# Substitutions in a nanobody designed against the nickel metallochaperone HypA

The starting design is a 120-residue nanobody (VHH) modelled with its CDR3 lying along an exposed strand of the hydrogenase maturation nickel metallochaperone HypA, from an unclassified member of the Bacillota. All structures and effects described here are computational predictions, untested by experiment.

Target sequence: MHDTFLFENIKKEVFAICEKIEIKKLTKMNVSVYEDSHVNEETLYHCLKETNNPLIGQWTKVEVEYNNPERLTAIINQVEGESFETSI

Starting nanobody: QVKLQQSGGGLVQPGGSLRLSCAASESISSTDIMGWYRQAPGNQRELVATITGGGTTNYADSVKGRFTISRDNAKNTVYLQMNNLEPGDTAVYYCNLERLLGPHRLALYWGQGTQVTVSS

Computed backbone of the complex, before any changes:
Amino acid sequence: MHDTFLFENIKKEVFAICEKIEIKKLTKMNVSVYEDSHVNEETLYHCLKETNNPLIGQWTKVEVEYNNPERLTAIINQVEGESFETSI
Amino acid sequence: QVKLQQSGGGLVQPGGSLRLSCAASESISSTDIMGWYRQAPGNQRELVATITGGGTTNYADSVKGRFTISRDNAKNTVYLQMNNLEPGDTAVYYCNLERLLGPHRLALYWGQGTQVTVSS
């Protein structure tokens, strides 16, 4: 993969965000990467899914924008998910 | 989609001050929580400060007494005043908006990040 650092940075950051705010299911994420990146919605989804983290599933929508001038980092624009499930 | 546009930041000597700004592209409601996080190299993002629509604030222990969060609802903008800066405050600072979409559903929006460097 040309963008190994970028995939690892996105994965690390998104999982850390979800853990801190106690999201159980990641339903949507939106990231910005550099214009010619090999990161796209399909490759990023598969990268996340391969971790077998229960956060990621068929419910997870990944969106990628190509408007970040930095090549080695991504901007995490949005995280959306289900936090606590209280049986009430 | 809410977009958060950050401004401010930069290089400052220890003991100095900086003010960060973050403007939302949409009206922010009284139930939205806005805040600031920071991330140093090799670390996870950590909470710095939050402010509710009602004006209730919360601060990380490491910044209490030095940092002040404030909110201008008419301008859809949140500010972070950082005083008495230390080298340990060096990080990328991210503006955040937390919005409830339903009883157990959250959306988090993040700004693009602003570098703050405190260097002697």

Residues are numbered sequentially along each chain, not by an antibody scheme. Binder residues His104, Leu106, Leu108 and Trp110 form backbone hydrogen bonds with target Ser83, Gly81, Val79 and Asn77, respectively, as in an antiparallel β-sheet. Binder Leu108 and Trp110 also rest against Ile21 and Ile17 of a target helix. Binder Lys3, Arg45 and Arg105 form salt bridges with target Glu65, Glu13 and Glu80.

Each round makes substitutions in the binder and compares the result with the template, the best design up to that point.

## His104 to Gly

According to the prediction, His104 to Gly makes the binder better at holding the target. This CDR3 histidine has hydrogen bonds to the backbones of target Ser83 and Phe84, and glycine keeps only the main-chain bond to Ser83. The contacts do not explain the gain, although glycine may let the loop turn more easily. Gly104 enters the template.

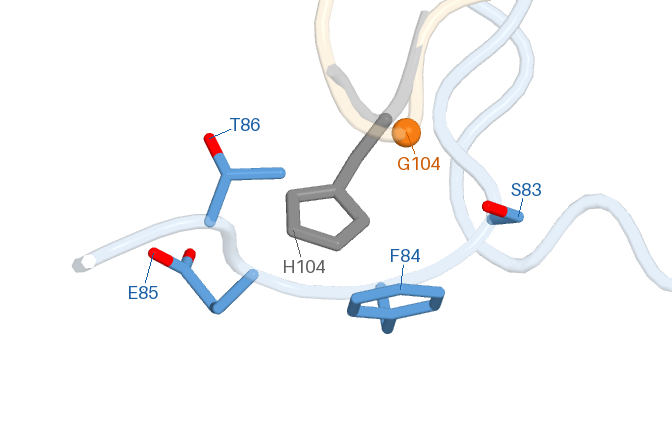
His104 to Gly beside target Ser83 and Phe84, with the old side chain gray, the new residue orange and target residues blue. Dashes in these pictures mark polar contacts in a single prediction; the description keeps to bonds found in a majority of the models.

## Gly104 to Asp and Leu108 to Asn

Gly104 to Asp with Leu108 to Asn, compared with the template, is predicted to reduce affinity sharply. The variant cannot be placed reliably on the target, so its contacts are unknown. Aspartate may be repelled by the acidic target strand, and asparagine would bring a polar amide to hydrophobic target Ile21. Either could be responsible, and neither is kept.

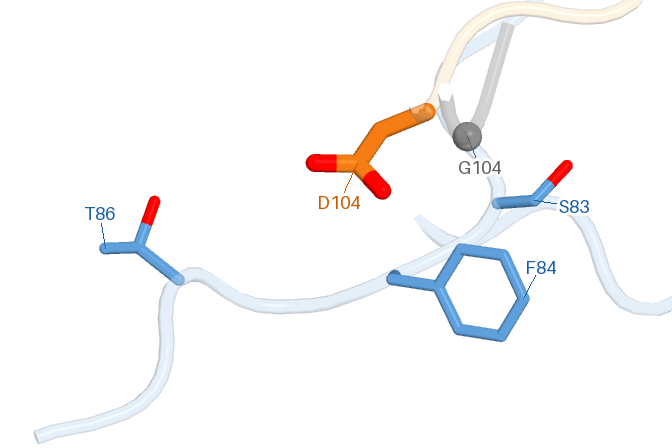
Gly104 to Asp, shown with target Ser83, Phe84 and Thr86.

## Glu98 to Arg and Tyr109 to Phe

Once Glu98 to Arg and Tyr109 to Phe are introduced, the modelled interaction strengthens. Binder Glu98 has no lasting target contact, whereas arginine grazes target Glu85. Phe109 lies against target Gln78, as the tyrosine does. The charge reversal plausibly suits this glutamate-rich surface, but its effect cannot be separated from loss of the hydroxyl. Both substitutions are carried forward.

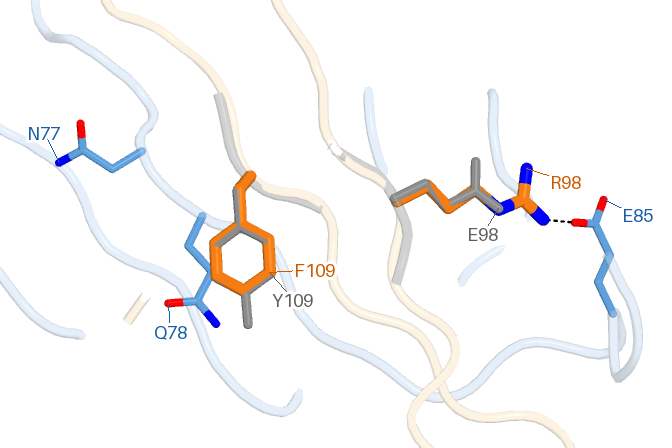
Tyr109 to Phe and Glu98 to Arg, with target Asn77, Gln78 and Glu85.

## Gly104 to Tyr and Ala107 to Leu

Gly104 to Tyr together with Ala107 to Leu is predicted to make the binder much worse at holding the target. In the template, Gly104 bonds to target Ser83 and Ala107 sits against target Glu80, but the variant has no dependable binding position. Added bulk at one or both sites may disturb the strand pairing. The template stands.

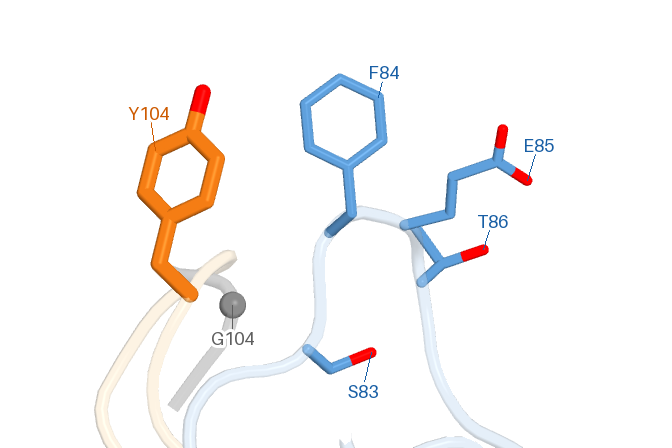
Gly104 to Tyr near target Ser83, Phe84 and Glu85.

## Pro103 to Val and Arg105 to Ser

Relative to the template, Pro103 to Val with Arg105 to Ser is expected to reduce affinity. Neither residue at position 103 makes steady contact with the target. Binder Arg105 now lies against target Glu82, while serine only brushes Gly81 and Glu82. The cost may come from that reduced contact or from losing proline's restraint on the loop. Both are discarded.

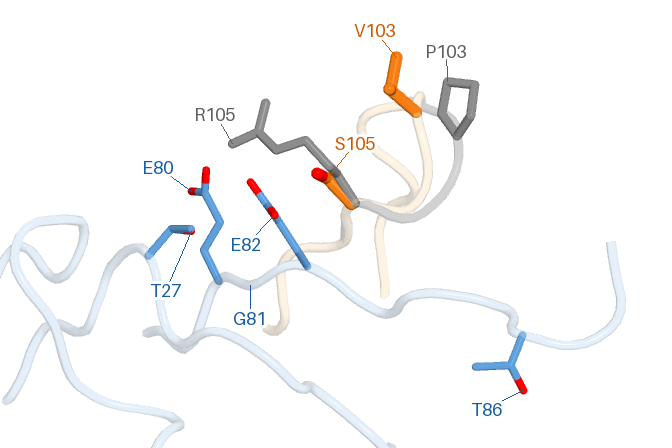
Arg105 to Ser and Pro103 to Val, with target Glu80, Gly81 and Glu82.

## Gly104 to Arg and Leu106 to Val

With Gly104 to Arg and Leu106 to Val in place, the computed interaction is essentially unaltered. The backbone bonds to target Ser83 and Gly81 persist, valine takes over leucine's contact with target Ile23, and binder Gln112 gains a contact with target Ile75. Position 104 can evidently accept a long side chain, so size alone is unlikely to explain the tyrosine result. The template is retained.

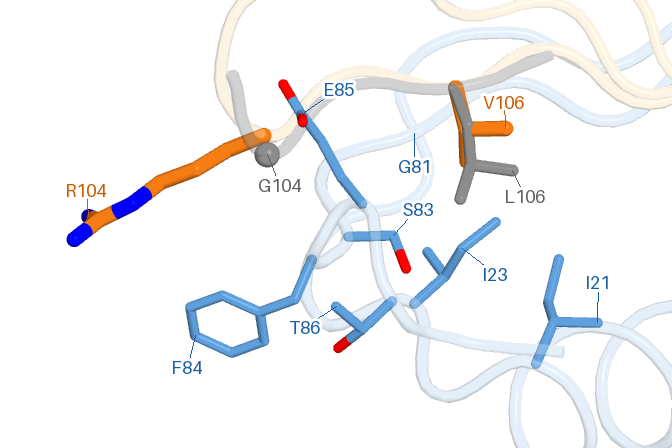
Leu106 to Val and Gly104 to Arg, with target Ile21, Ile23, Gly81 and Ser83.

## Leu108 to Ala and Phe109 to Tyr

According to the prediction, Leu108 to Ala with Phe109 to Tyr leaves the binder no better or worse at holding the target. Alanine gives up the contact with target Ile21 but keeps the backbone bond to Val79, and tyrosine stays against Gln78. Binder Arg45 gains contact with target Ile17 as Trp110 loses Ile76. The main chain at 108 seems to matter more than the leucine side chain. Neither change is adopted.

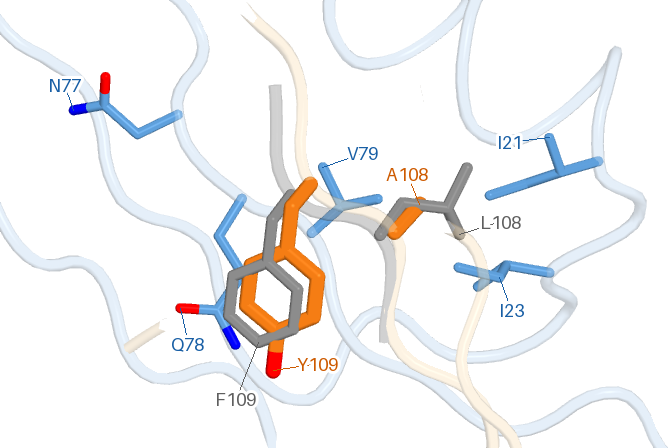
Leu108 to Ala and Phe109 to Tyr, with target Ile21, Gln78 and Val79.

## Arg98 to Leu and Arg105 to Lys

Arg98 to Leu combined with Arg105 to Lys is predicted to reduce affinity. Leu98 trades a marginal contact with target Glu85 for packing against Ile88. Lys105 keeps its charge but only skims target Gly81 and Glu82. The new hydrophobic contact apparently fails to offset the lost charge at 98, the looser contact at 105, or both. The template keeps both arginines.

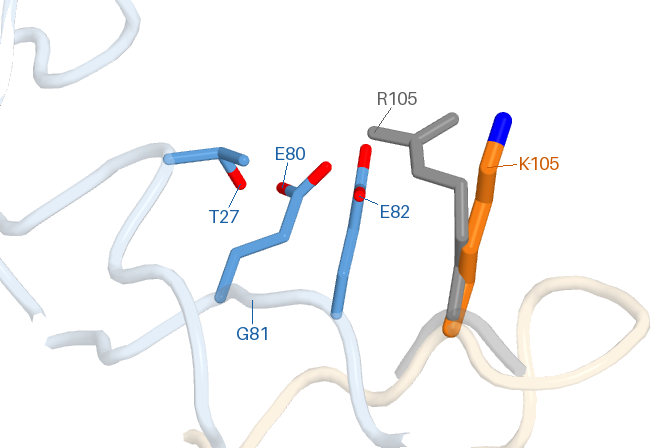
Arg105 to Lys beside target Glu80, Gly81 and Glu82.

## Arg105 to Glu and Phe109 to Ile

Once Arg105 to Glu and Phe109 to Ile are introduced, the predicted interaction weakens greatly. Glu105 gives up arginine's contact with target Glu82 and places a negative charge near target Glu80. Ile109 still meets target Gln78, which gains a hydrogen bond from binder Gln1. Charge repulsion is the likeliest cause, though isoleucine may contribute. The pair is dropped.

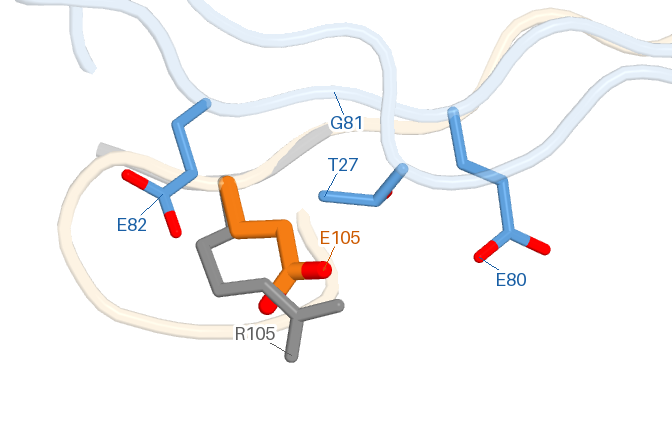
Arg105 to Glu, shown with target Glu80 and Glu82.

## Gly102 to Ser and Leu108 to Ala

In the model, Gly102 to Ser with Leu108 to Ala makes the binder better at holding the target. Position 102 has no steady target contact before or after. Ala108 again keeps the bond to target Val79 and releases Ile21, but this time binder Leu106 takes up Ile21, and Gln44 meets target Ala16. Since Ala108 gave no gain alongside Tyr109, the benefit may depend on its context, perhaps a loop steadied by serine. Both enter the template.

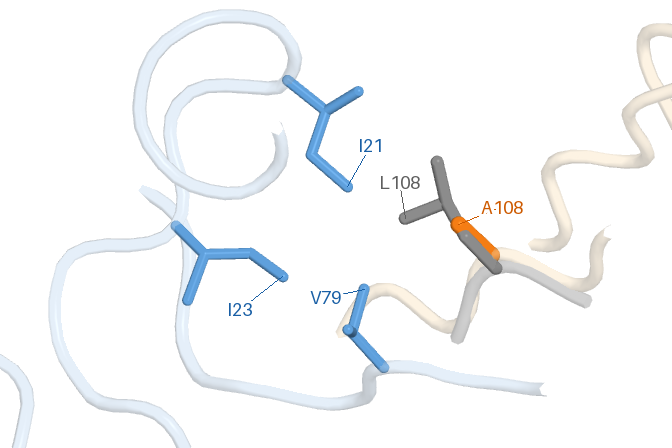
Leu108 to Ala, with target Ile21, Ile23 and Val79.

## Leu101 to Gly and Leu106 to Arg

Leu101 to Gly with Leu106 to Arg, compared with the template, is predicted to reduce affinity severely. Gly101 loses the contact with target Glu80. Arg106 keeps the bond to target Gly81 but shifts from Ile21 to Ile23 and Ser83. Binder Arg105 gains a salt bridge to target Glu82, while framework Gln39 and Gln44 lose target Glu13 and Ala16. These scattered losses suggest a less well seated binder, and neither substitution is kept.

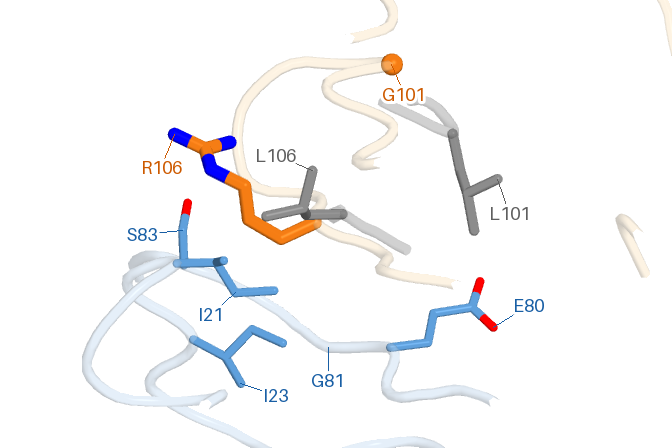
Leu106 to Arg and Leu101 to Gly, with target Ile21, Ile23, Glu80 and Ser83.

## Ser30 to Arg and Leu106 to Gln

After Ser30 to Arg and Leu106 to Gln, the modelled interaction persists at about the same strength. Position 30, in CDR1, makes no lasting target contact in either form. Gln106 retains the contacts with target Ile21 and Gly81, reaches Ile23, and adds hydrogen bonds to Ser83 and the Ile21 backbone. Those bonds may only repay the cost of removing water from the amide. The template is unchanged.

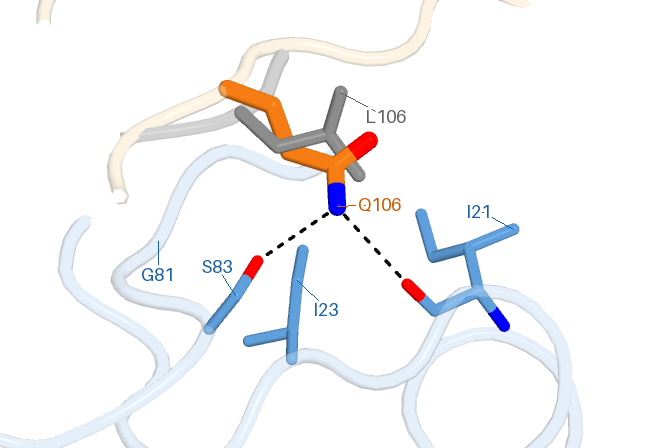
Leu106 to Gln among target Ile21, Ile23, Gly81 and Ser83.

## Leu100 to Ile and Ala108 to Pro

According to the prediction, Leu100 to Ile with Ala108 to Pro makes the binder far worse at holding the target. No trustworthy complex emerges. In the template, Leu100 only grazes target Ser87 and Ile88, whereas Ala108 pairs with the Val79 backbone. Proline lacks an amide hydrogen and distorts strands, making it the more probable cause. Both are set aside.

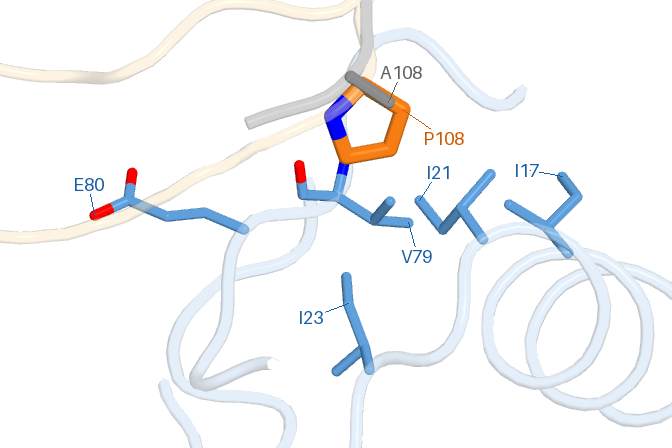
Ala108 to Pro laid onto the earlier design's pose, with target Ile21, Val79 and Glu80.

## Leu106 to Ile and Phe109 to Trp

Leu106 to Ile with Phe109 to Trp is expected to preserve the template's affinity. Ile106 keeps target Ile21 and Gly81 and adds Ile23 and Ser83, while Trp109 stays against Gln78. Binder Ile33 and Trp110 gain target Ile88 and Val79, and Gln44 loses Ala16. Both sites appear to tolerate these similar side chains without a net gain, so the template remains.

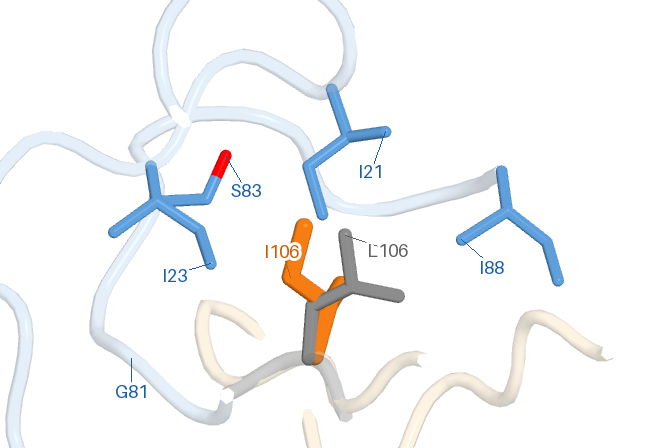
Leu106 to Ile, with target Ile21, Ile23, Gly81 and Ser83.

## Arg105 to Leu and Phe109 to Leu

Once Arg105 to Leu and Phe109 to Leu are introduced, the computed interaction weakens drastically. The variant's position on the target is uncertain. In this template, Arg105 forms a salt bridge with target Glu80 and Phe109 rests on Gln78. Leucine cannot form that bridge, and aliphatic side chains may suit this polar face poorly. Neither is carried forward.

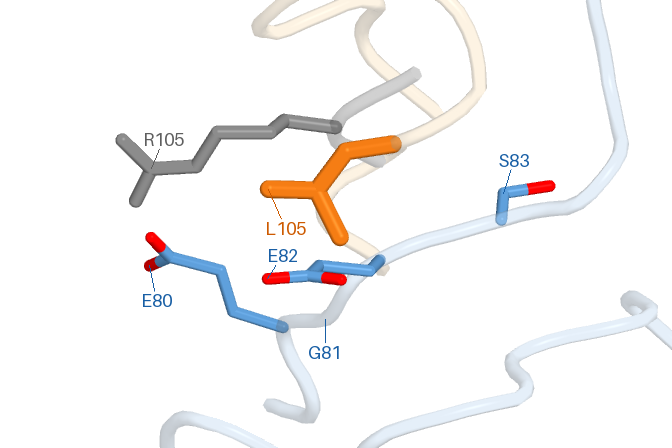
Arg105 to Leu laid onto the earlier design's pose, with target Glu80 and Glu82.

## Leu106 to Val and Phe109 to Tyr

Leu106 to Val with Phe109 to Tyr is predicted to make the binder worse at holding the target. Val106 keeps the bond to target Gly81 but exchanges Ile21 for Ile23 and Ser83, while Tyr109 remains against Gln78. Both appeared earlier in neutral pairs. Valine may cost more now because, with Ala108 in the template, position 106 has taken over the packing against Ile21. The template stands.

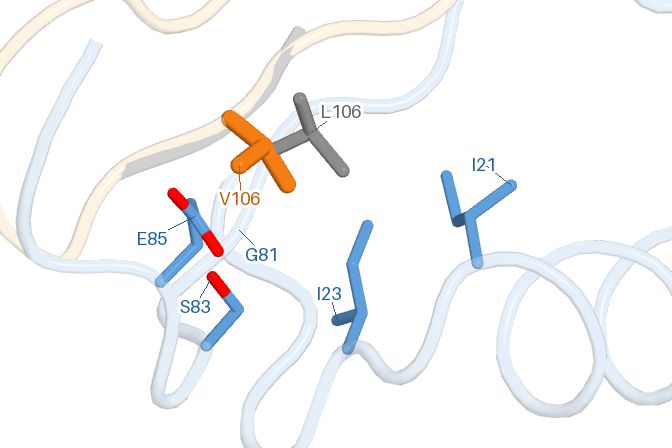
Leu106 to Val near target Ile21, Ile23 and Ser83.

## Arg105 to Thr and Phe109 to Asp

Arg105 to Thr with Phe109 to Asp, compared with the template, is predicted to enhance affinity. Thr105 loses the salt bridge and only lightly touches target Glu80 and Gly81, and binder Ala107 loses contact with Glu80. Asp109 keeps the packing against target Gln78 and adds a hydrogen bond to it. Binder Gln1 also meets target Gln78 and hydrogen-bonds to Asn30. These polar contacts may outweigh the lost bridge, and threonine favors strand conformations, but neither substitution is tested alone. Both are adopted.

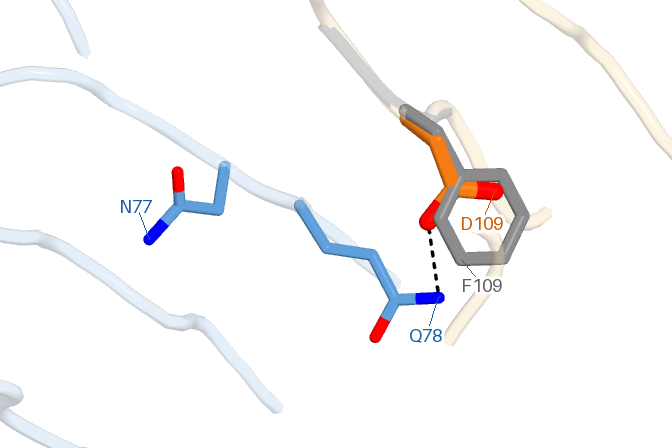
Phe109 to Asp beside target Asn77 and Gln78.

## The resulting design

The best design overall carries Glu98 to Arg, Gly102 to Ser, His104 to Gly, Arg105 to Thr, Leu108 to Ala and Tyr109 to Asp. It is predicted to bind far better than the starting nanobody, with a confidently modelled interface.

Final nanobody: QVKLQQSGGGLVQPGGSLRLSCAASESISSTDIMGWYRQAPGNQRELVATITGGGTTNYADSVKGRFTISRDNAKNTVYLQMNNLEPGDTAVYYCNLRRLLSPGTLAADWGQGTQVTVSS

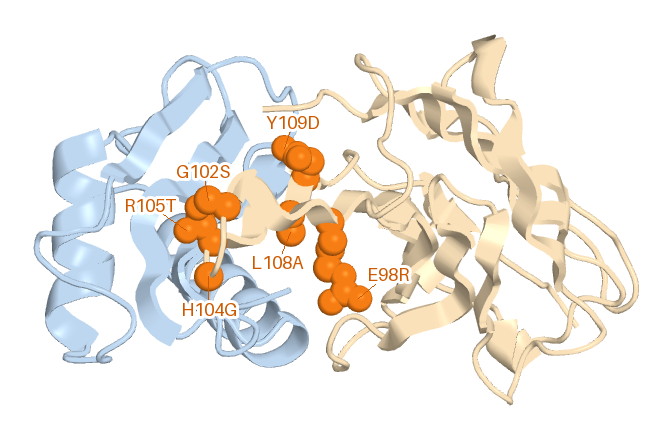
The final complex, with the target pale blue, the binder pale orange and side chains that differ from the start as orange spheres.

## What the target wants from a binder

The predictions favor a binder that pairs its backbone at positions 104, 106, 108 and 110 with target Ser83, Gly81, Val79 and Asn77. Glycine is favored over histidine at 104, and alanine suffices at 108. Position 106 then does best with a side chain that reaches target Ile21, such as leucine, isoleucine or glutamine. Binder Trp110 covers target Ile17, while Leu100 and Leu101 meet Ile88 and Glu80.

Polar contacts surround this core. The unvaried framework residues Lys3, Gln39 and Arg45 engage target Glu65 and Glu13. Arginine is the favored residue at 98, where it finally rests against target Ile21. Position 109 accepts an aromatic ring against target Gln78, but the best combination has a hydrogen-bonding aspartate there and threonine at 105, so a salt bridge from 105 is dispensable.

The clearest features to avoid are proline within the paired strand and a negative charge at 105, next to target Glu80. Designs also fare poorly with asparagine at 108, aspartate or tyrosine at 104, leucine at 105 or 107, aliphatic residues at 109, or Gly101 with Arg106. Each of these comes from a paired substitution, so the individual blame remains an inference.